Interviewer: The target is a DUF3794 domain-containing protein from Clostridium. Its sequence, possibly a single domain, is: MNSLDNGIEVFGVADCIDIRSNYFKEFDFQVNKELQGIIVEKILSINVNINIGDFDIIKTPIMLSNEGVFFSGYKLKVELIIDMKIKYMYENTLGLSKDKIIKTIYIVLPLEYNNTNMIDLLRKRKIIINSYVEDIYCELREKNILYTNLSAIIIADFNES

The starting minibinder is: MDRLEILYLRYKRRVEEAYREYVEKLRRGMSPEKALEELLDSLRIIRGFYERASERAIKARQR

Folding the sequences together gives this model.
Amino acid sequence: MNSLDNGIEVFGVADCIDIRSNYFKEFDFQVNKELQGIIVEKILSINVNINIGDFDIIKTPIMLSNEGVFFSGYKLKVELIIDMKIKYMYENTLGLSKDKIIKTIYIVLPLEYNNTNMIDLLRKRKIIINSYVEDIYCELREKNILYTNLSAIIIADFNES
Amino acid sequence: MDRLEILYLRYKRRVEEAYREYVEKLRRGMSPEKALEELLDSLRIIRGFYERASERAIKARQR
Repeated sequence: MNSLDNGIEVFGVADCIDIRSNYFKEFDFQVNKELQGIIVEKILSINVNINIGDFDIIKTPIMLSNEGVFFSGYKLKVELIIDMKIKYMYENTLGLSKDKIIKTIYIVLPLEYNNTNMIDLLRKRKIIINSYVEDIYCELREKNILYTNLSAIIIADFNES
Repeated sequence: MDRLEILYLRYKRRVEEAYREYVEKLRRGMSPEKALEELLDSLRIIRGFYERASERAIKARQR
């Protein structure tokens, strides 16, 4: 549990991020939530959780970039489900704002890992995806706008057990 | 590529995006004073994320 300089308590930021894989995508997100007909006195806390939804491998053309780098042509298409809960005060009453935001990200994959084709790893459910919220900023803007800015990293690992 | 270098490049990209948003706000007729205020606020937030992430990465190396 962390607190921002503006007194807002923050939940969901990862304590430790274990990056054991070269296959990851950094993700940034910001949103303004306008609460209709409400004058917010203050924001008490924000809780962010990023869940992994559906994922699948897509093929893109294998091509040499202008810089001479080969792309494998495989990307992991990952659906992110971002659950945000903001507690606030209005008229001496506790309010709760719940939002679910769906985003898609892509992680560049190799053709194979330890002599196993990436498609086979997917079929065998050997691809493990973890999400980590790196940081959260939250503030009240105007009298009724809940602003959130967050930074996250999504990591793909391969389970060979 | 080093984790600190990756963080710096991510920081630079976010700063460039913030400036593009600022220019777009001006083109859409937002007052220059409000557009500048929003830019400065965005840059402060972006810098904060970069500094905290860098500090965490440095501490992780010292373990």

Designer: All the structures and binding effects discussed here are computed predictions, and none is a laboratory measurement.

Interviewer: The first candidate is R10Y, in the binder's first helix. R10 lies against target E26, forms salt bridges with E26, D28 and E134, and hydrogen-bonds to S151 and the backbone of F27 and A152. What does tyrosine do?

Designer: It scores level with the start, which remains the working design. Y10 rests on target E26 and F27 and hydrogen-bonds to S151 and the backbone of F27 and D28, while binder Y11 also reaches S151. These contacts may offset the lost salt bridges.

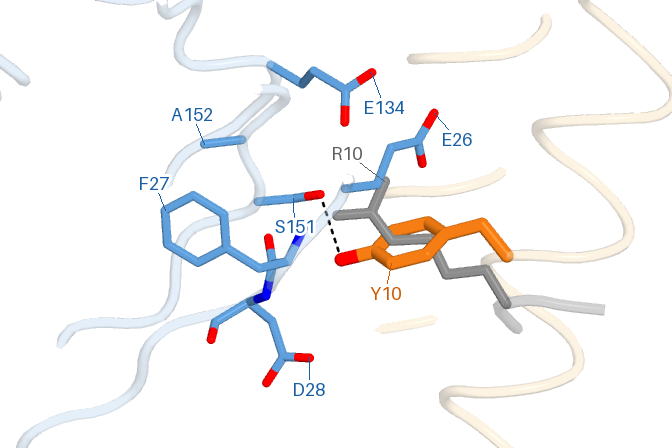
R10Y beside target E26, F27, D28 and E134, with the old side chain gray, the new one orange and target residues blue. In every panel, a dashed line is a polar contact in that particular model; some don't hold up in repeat predictions, and the text doesn't count them.

Interviewer: R10S/F49L/R52K also alters the second helix, where binder F49 covers target D135 to Y137 and N149 to S151, and binder R52 pairs with D135. How does it fare?

Designer: The predicted effect is strongly negative, and the binder has no reliable placement. Shortening these interface side chains together probably removes too much support, though no single replacement can be blamed.

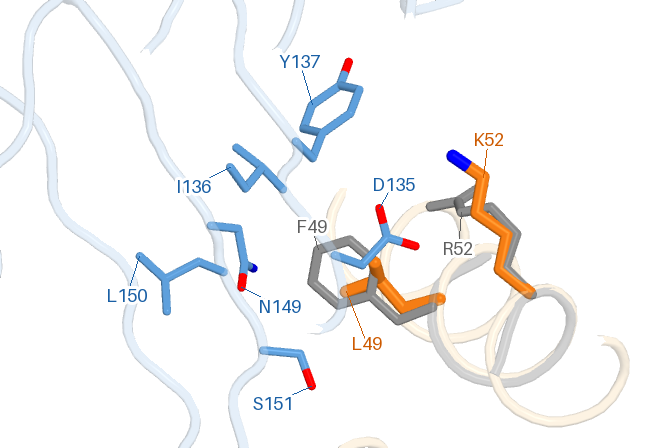
F49L and R52K, laid onto the earlier design's pose, near target D135, Y137, N149 and S151.

Interviewer: What about R13K/R52D/R63K? Binder R13, in the first helix, forms a salt bridge with target D28, as R52 does with D135. The binder's terminal R63 has no lasting contact.

Designer: It scores far below the working design, with no dependable bound arrangement. An aspartate facing target D135 could be repelled, but this candidate doesn't isolate that effect.

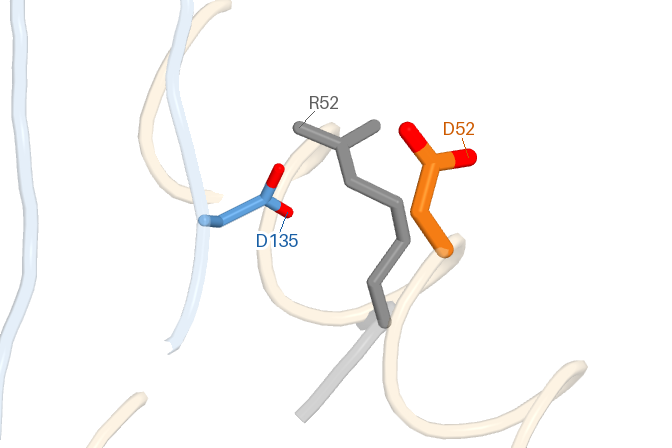
R52D beside target D135.

Interviewer: R10H returns to the binder arginine that bridges target E26, D28 and E134. What happens?

Designer: It is predicted to boost binding and becomes the working design. H10 stays against target E26 and hydrogen-bonds to D28 and E134. Elsewhere, binder R44 gains a salt bridge with target E139, while approaching the like-charged R141. A compact ring that can donate hydrogen bonds seems to suit this acidic patch.

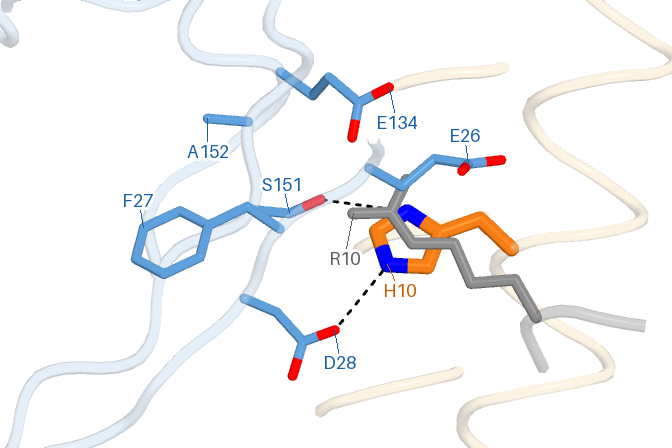
R10H among target E26, D28, E134 and S151.

Interviewer: Next is R14N, in the first helix. The arginine leans on target D28, pairs with its charge and hydrogen-bonds to N149.

Designer: The predicted effect is negative, so the arginine stays. N14 keeps only a hydrogen bond to target D28. Although binder R3 gains contact with target I19, and binder E17 no longer sits near D28's like charge, losing arginine's reach to both D28 and N149 apparently costs more.

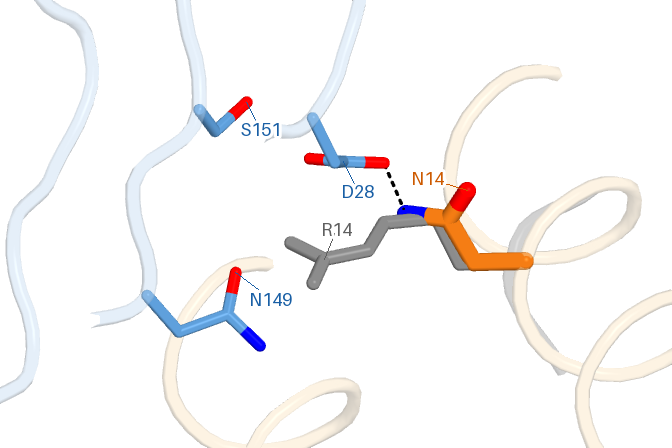
R14N with target D28, N149 and S151.

Interviewer: Binder I45, in the second helix, nestles against target Y137, Y147 and N149. What does I45F do?

Designer: It is predicted to diminish binding sharply, and the binder's position becomes uncertain. The rigid aromatic ring may not fit a space that suits the smaller, branched isoleucine.

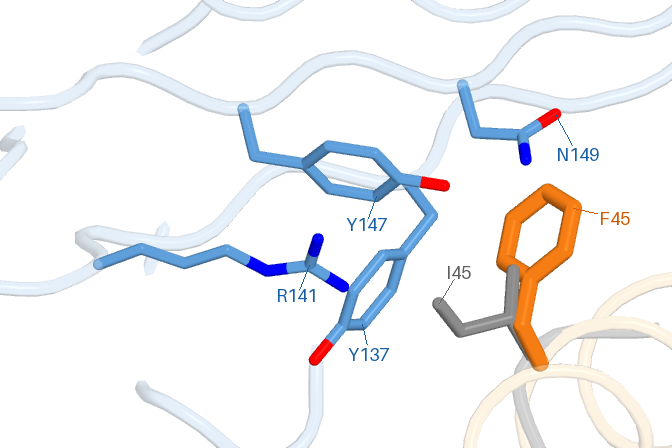
I45F, laid onto the earlier design's pose, near target Y137, R141, Y147 and N149.

Interviewer: And I45W, replacing the same isoleucine beside those target tyrosines?

Designer: That scores far below the working design too, without a trustworthy docking. Tryptophan is larger still, which supports the inference that hydrophobicity is not enough here and that size and shape matter.

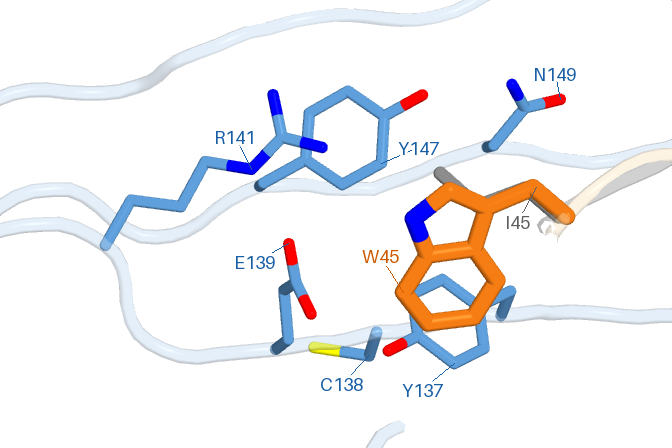
I45W, laid onto the earlier design's pose, near target Y137, E139, Y147 and N149.

Interviewer: Its neighbour in the binder, R44, hydrogen-bonds to target Y137 and pairs with E139, close to R141. How does R44Y compare?

Designer: The predicted effect is heavily negative, and no clear binding geometry emerges. Tyrosine can donate a hydrogen bond but offers target E139 no positive charge, a plausible cause.

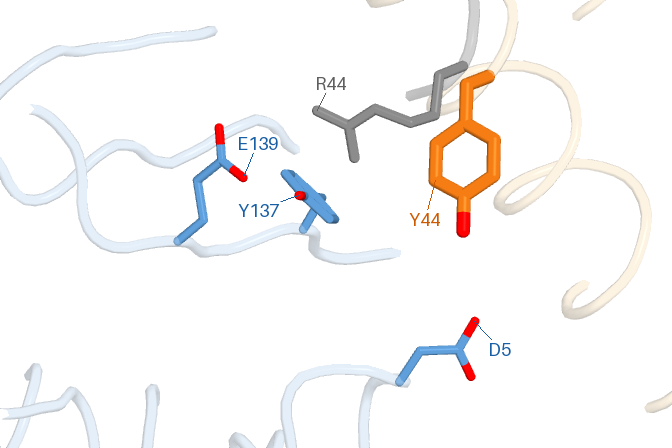
R44Y with target D5, Y137 and E139.

Interviewer: R44M puts a long, flexible side chain in place of that arginine by target Y137 and E139. What follows?

Designer: Predicted binding is greatly diminished. M44 finds no stable partner, binder H10 loses its hydrogen bond to target D28, and binder R52 no longer lies snugly against target D135. Both replacements at position 44 suggest that arginine's charged tip helps seat the binder.

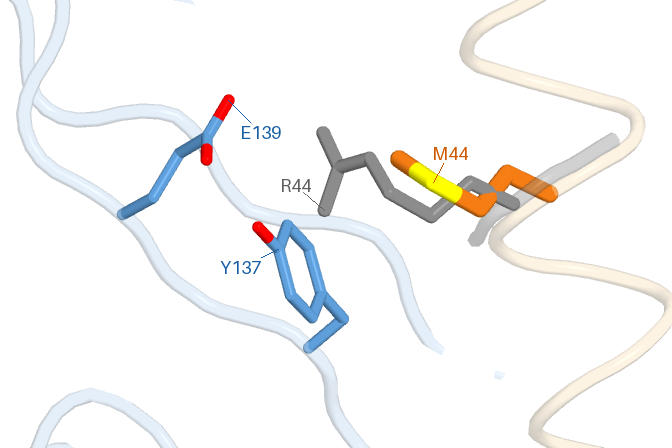
R44M beside target Y137 and E139.

Interviewer: F49P replaces the binder ring that spans the target strands carrying D135 to Y137 and N149 to S151. What is predicted?

Designer: It scores far below the working design, and its contacts can't be assigned with confidence. Proline lacks the backbone hydrogen that a helix uses for bonding, so it probably distorts the second helix in the middle of the interface.

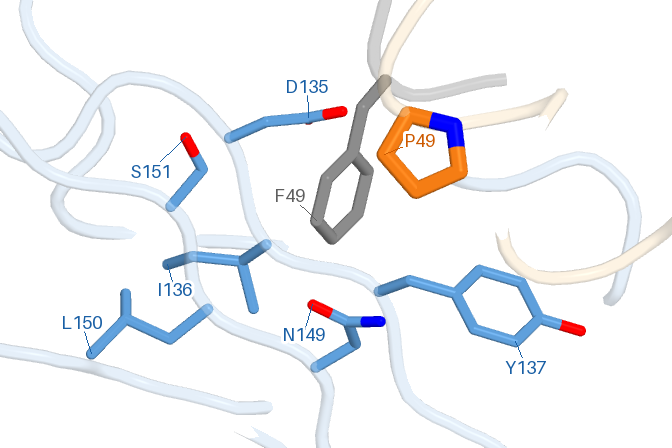
F49P near target D135, Y137, N149 and S151.

Interviewer: Then comes H10D. The histidine touches target E26 and hydrogen-bonds to D28 and E134.

Designer: A large negative effect is predicted, with no settled placement, so H10 stays. Aspartate would bring a negative charge into an already acidic cluster, making repulsion the likely explanation.

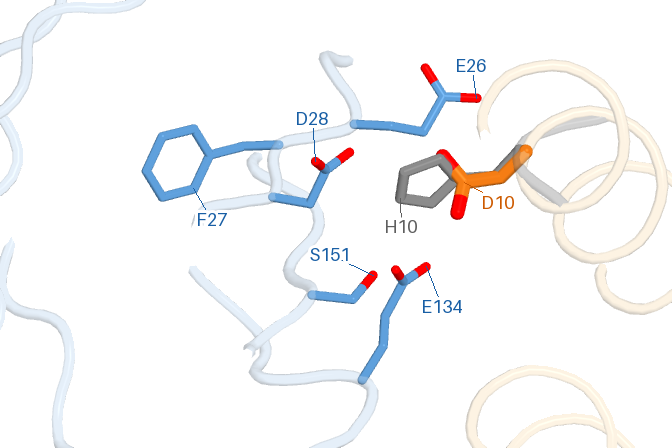
H10D, laid onto the earlier design's pose, among target E26, D28 and E134.

Interviewer: M1P changes the loop at the binder's very start, where methionine only grazes target F24. Does that matter?

Designer: It scores above the working design and is carried forward with H10. P1 sits against target I19, S21, N22 and F24, and binder R3 gains contact with I19. At the chain's start, proline has no helix to interrupt, and its rigid ring may settle the end against the target's loop.

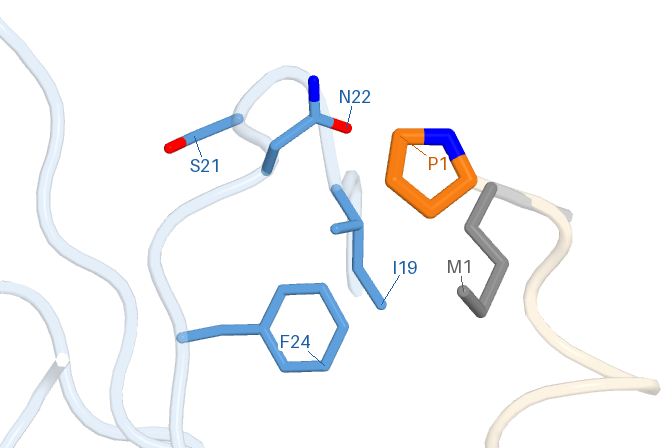
M1P with target I19, S21, N22 and F24.

Interviewer: Now I6A/D41N/I45E. Binder I6, in the first helix, touches target I19, F24 and E26. In the second, D41 pairs with target R141 near E139, and I45 meets target Y137, Y147 and N149.

Designer: The combination is predicted to diminish binding severely, leaving no credible bound position. Trimming one hydrophobic contact and putting a charge into another could both hurt, as could losing the salt bridge, but their shares can't be separated.

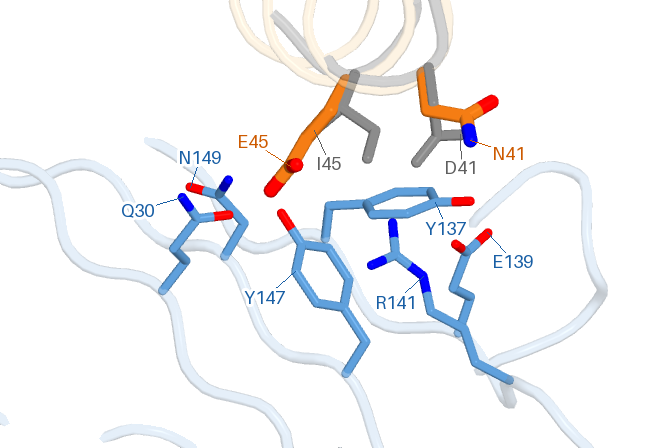
I45E and D41N, laid onto the earlier design's pose, near target Y137, E139, R141 and Y147.

Interviewer: What about F49T, exchanging the ring over target D135 to Y137 and N149 to S151 for a small polar side chain?

Designer: The predicted effect is positive, and T49 joins the working design. It touches target D135 and hydrogen-bonds to D135 and N149. Binder R52 gains contact with target Y137, while binder P1 loses target N22. This fairly polar surface may be better served by a hydroxyl than by a broad hydrophobic ring.

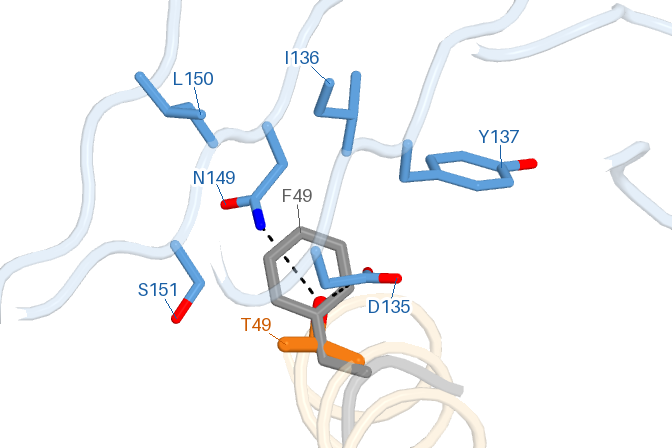
F49T near target D135, Y137, N149 and S151.

Interviewer: E55A replaces a second-helix glutamate that has no consistent target contact. Any effect?

Designer: Predicted binding is essentially unchanged, so E55 stays. Alanine doesn't engage the target either, which probably explains the tie. Binder P1 regains target N22 without evident benefit.

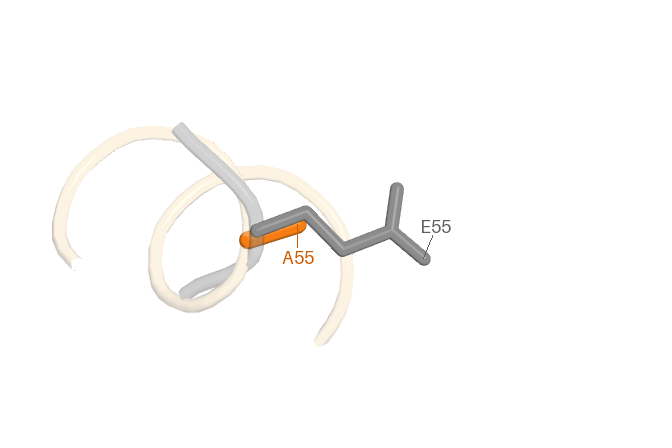
E55A, with no target residue close enough to be drawn.

Interviewer: Next is R14N/E16A/A53K. In the binder's first helix, R14 engages target D28 and N149, and E16 has no regular partner. In the second, A53 just brushes target E134.

Designer: Together they are predicted to boost binding, and all three are kept. K53 forms salt bridges with target E26 and E134, lies along E134, D135 and S151, and hydrogen-bonds to S151. N14 hydrogen-bonds to target D28, and A16 stays unengaged. Binder I6 loses contact with target E26, and binder T49 its hydrogen bond to D135. Lysine reaching the acidic patch is the likeliest source of the gain, since R14N alone is unfavorable in an earlier design, but no candidate isolates it.

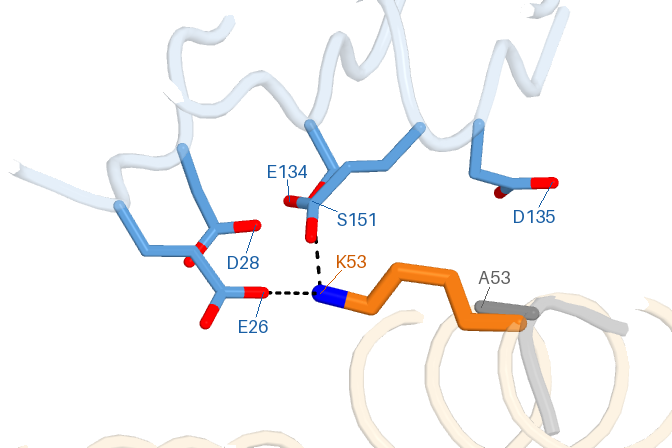
A53K among target E26, D28, E134, D135 and S151.

Interviewer: Binder N14 now hydrogen-bonds to target D28. What does N14K bring?

Designer: It scores about even with the working design, which keeps N14. K14 rests against target D28 without a salt bridge, suggesting that a positive charge near an acid doesn't automatically add anything.

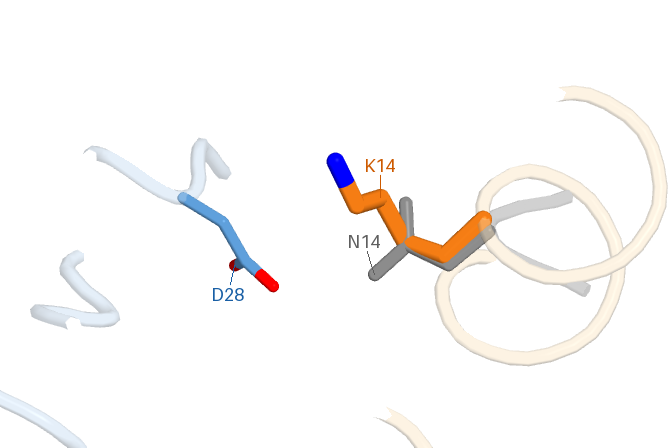
N14K beside target D28.

Interviewer: And K12L, at a first-helix lysine with no persistent target contact?

Designer: The predicted effect is neutral, and K12 stays. Leucine makes no lasting contact either, so this position seems to have little part in the interface.

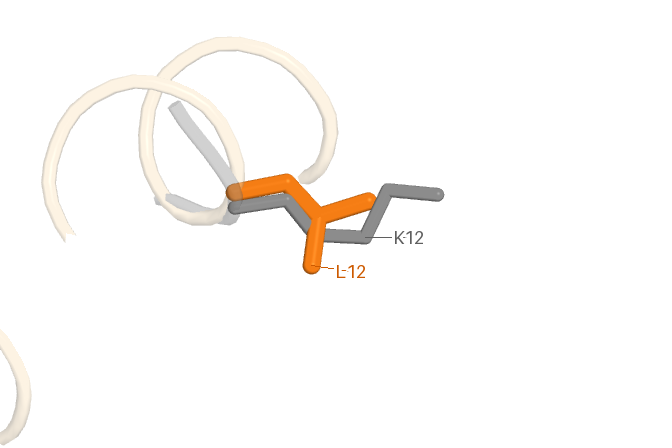
K12L, with no target residue near enough to be shown.

Interviewer: Which design comes out best overall?

Designer: The one carrying M1P/R10H/R14N/E16A/F49T/A53K. It scores far above the start, and its interface is predicted with confidence. Its sequence is: PDRLEILYLHYKRNVAEAYREYVEKLRRGMSPEKALEELLDSLRIIRGTYERKSERAIKARQR

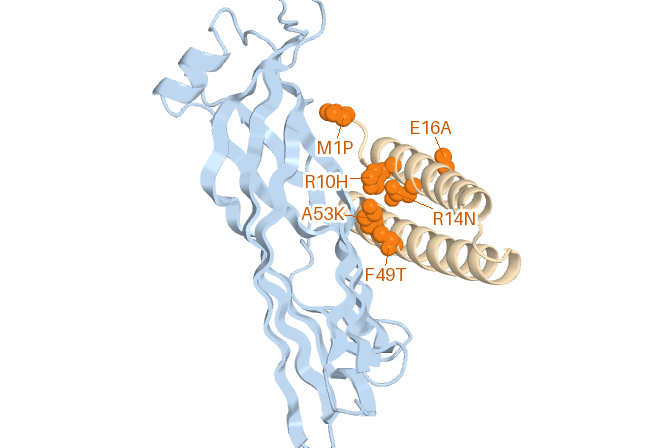
The whole final complex, with the target pale blue, the binder pale orange and side chains that differ from the start as orange spheres.

Interviewer: So what does this target want from a binder?

Designer: The predictions favor well-placed positive charges and hydrogen-bond donors along its acidic strands. Binder R44 pairs with target E139, K53 with E26 and E134, R3 with E134, and both R52 and R56 with D135. Binder D41 supplies the opposite charge for target R141. Of these, R44 has the most direct support, while the others rest on modelled contacts or combined replacements.

Compact polar side chains are favored at binder positions 10 and 49: histidine by target E26 and D28, and threonine by D135 and N149. Position 14 faces target D28 and prefers arginine to asparagine in an earlier design, though asparagine and lysine do equally well once K53 is present. Nonpolar contacts seem to need a close fit, with binder I45 against target Y137 and Y147, binder I6 against I19 and F24, and binder P1 against the loop at I19 and S21.

The predictions disfavor large aromatics at binder position 45, uncharged replacements at 44, aspartate at 10 and proline within the second helix at 49. Single replacements away from the interface, at 12 and 55, leave predicted binding about where it is.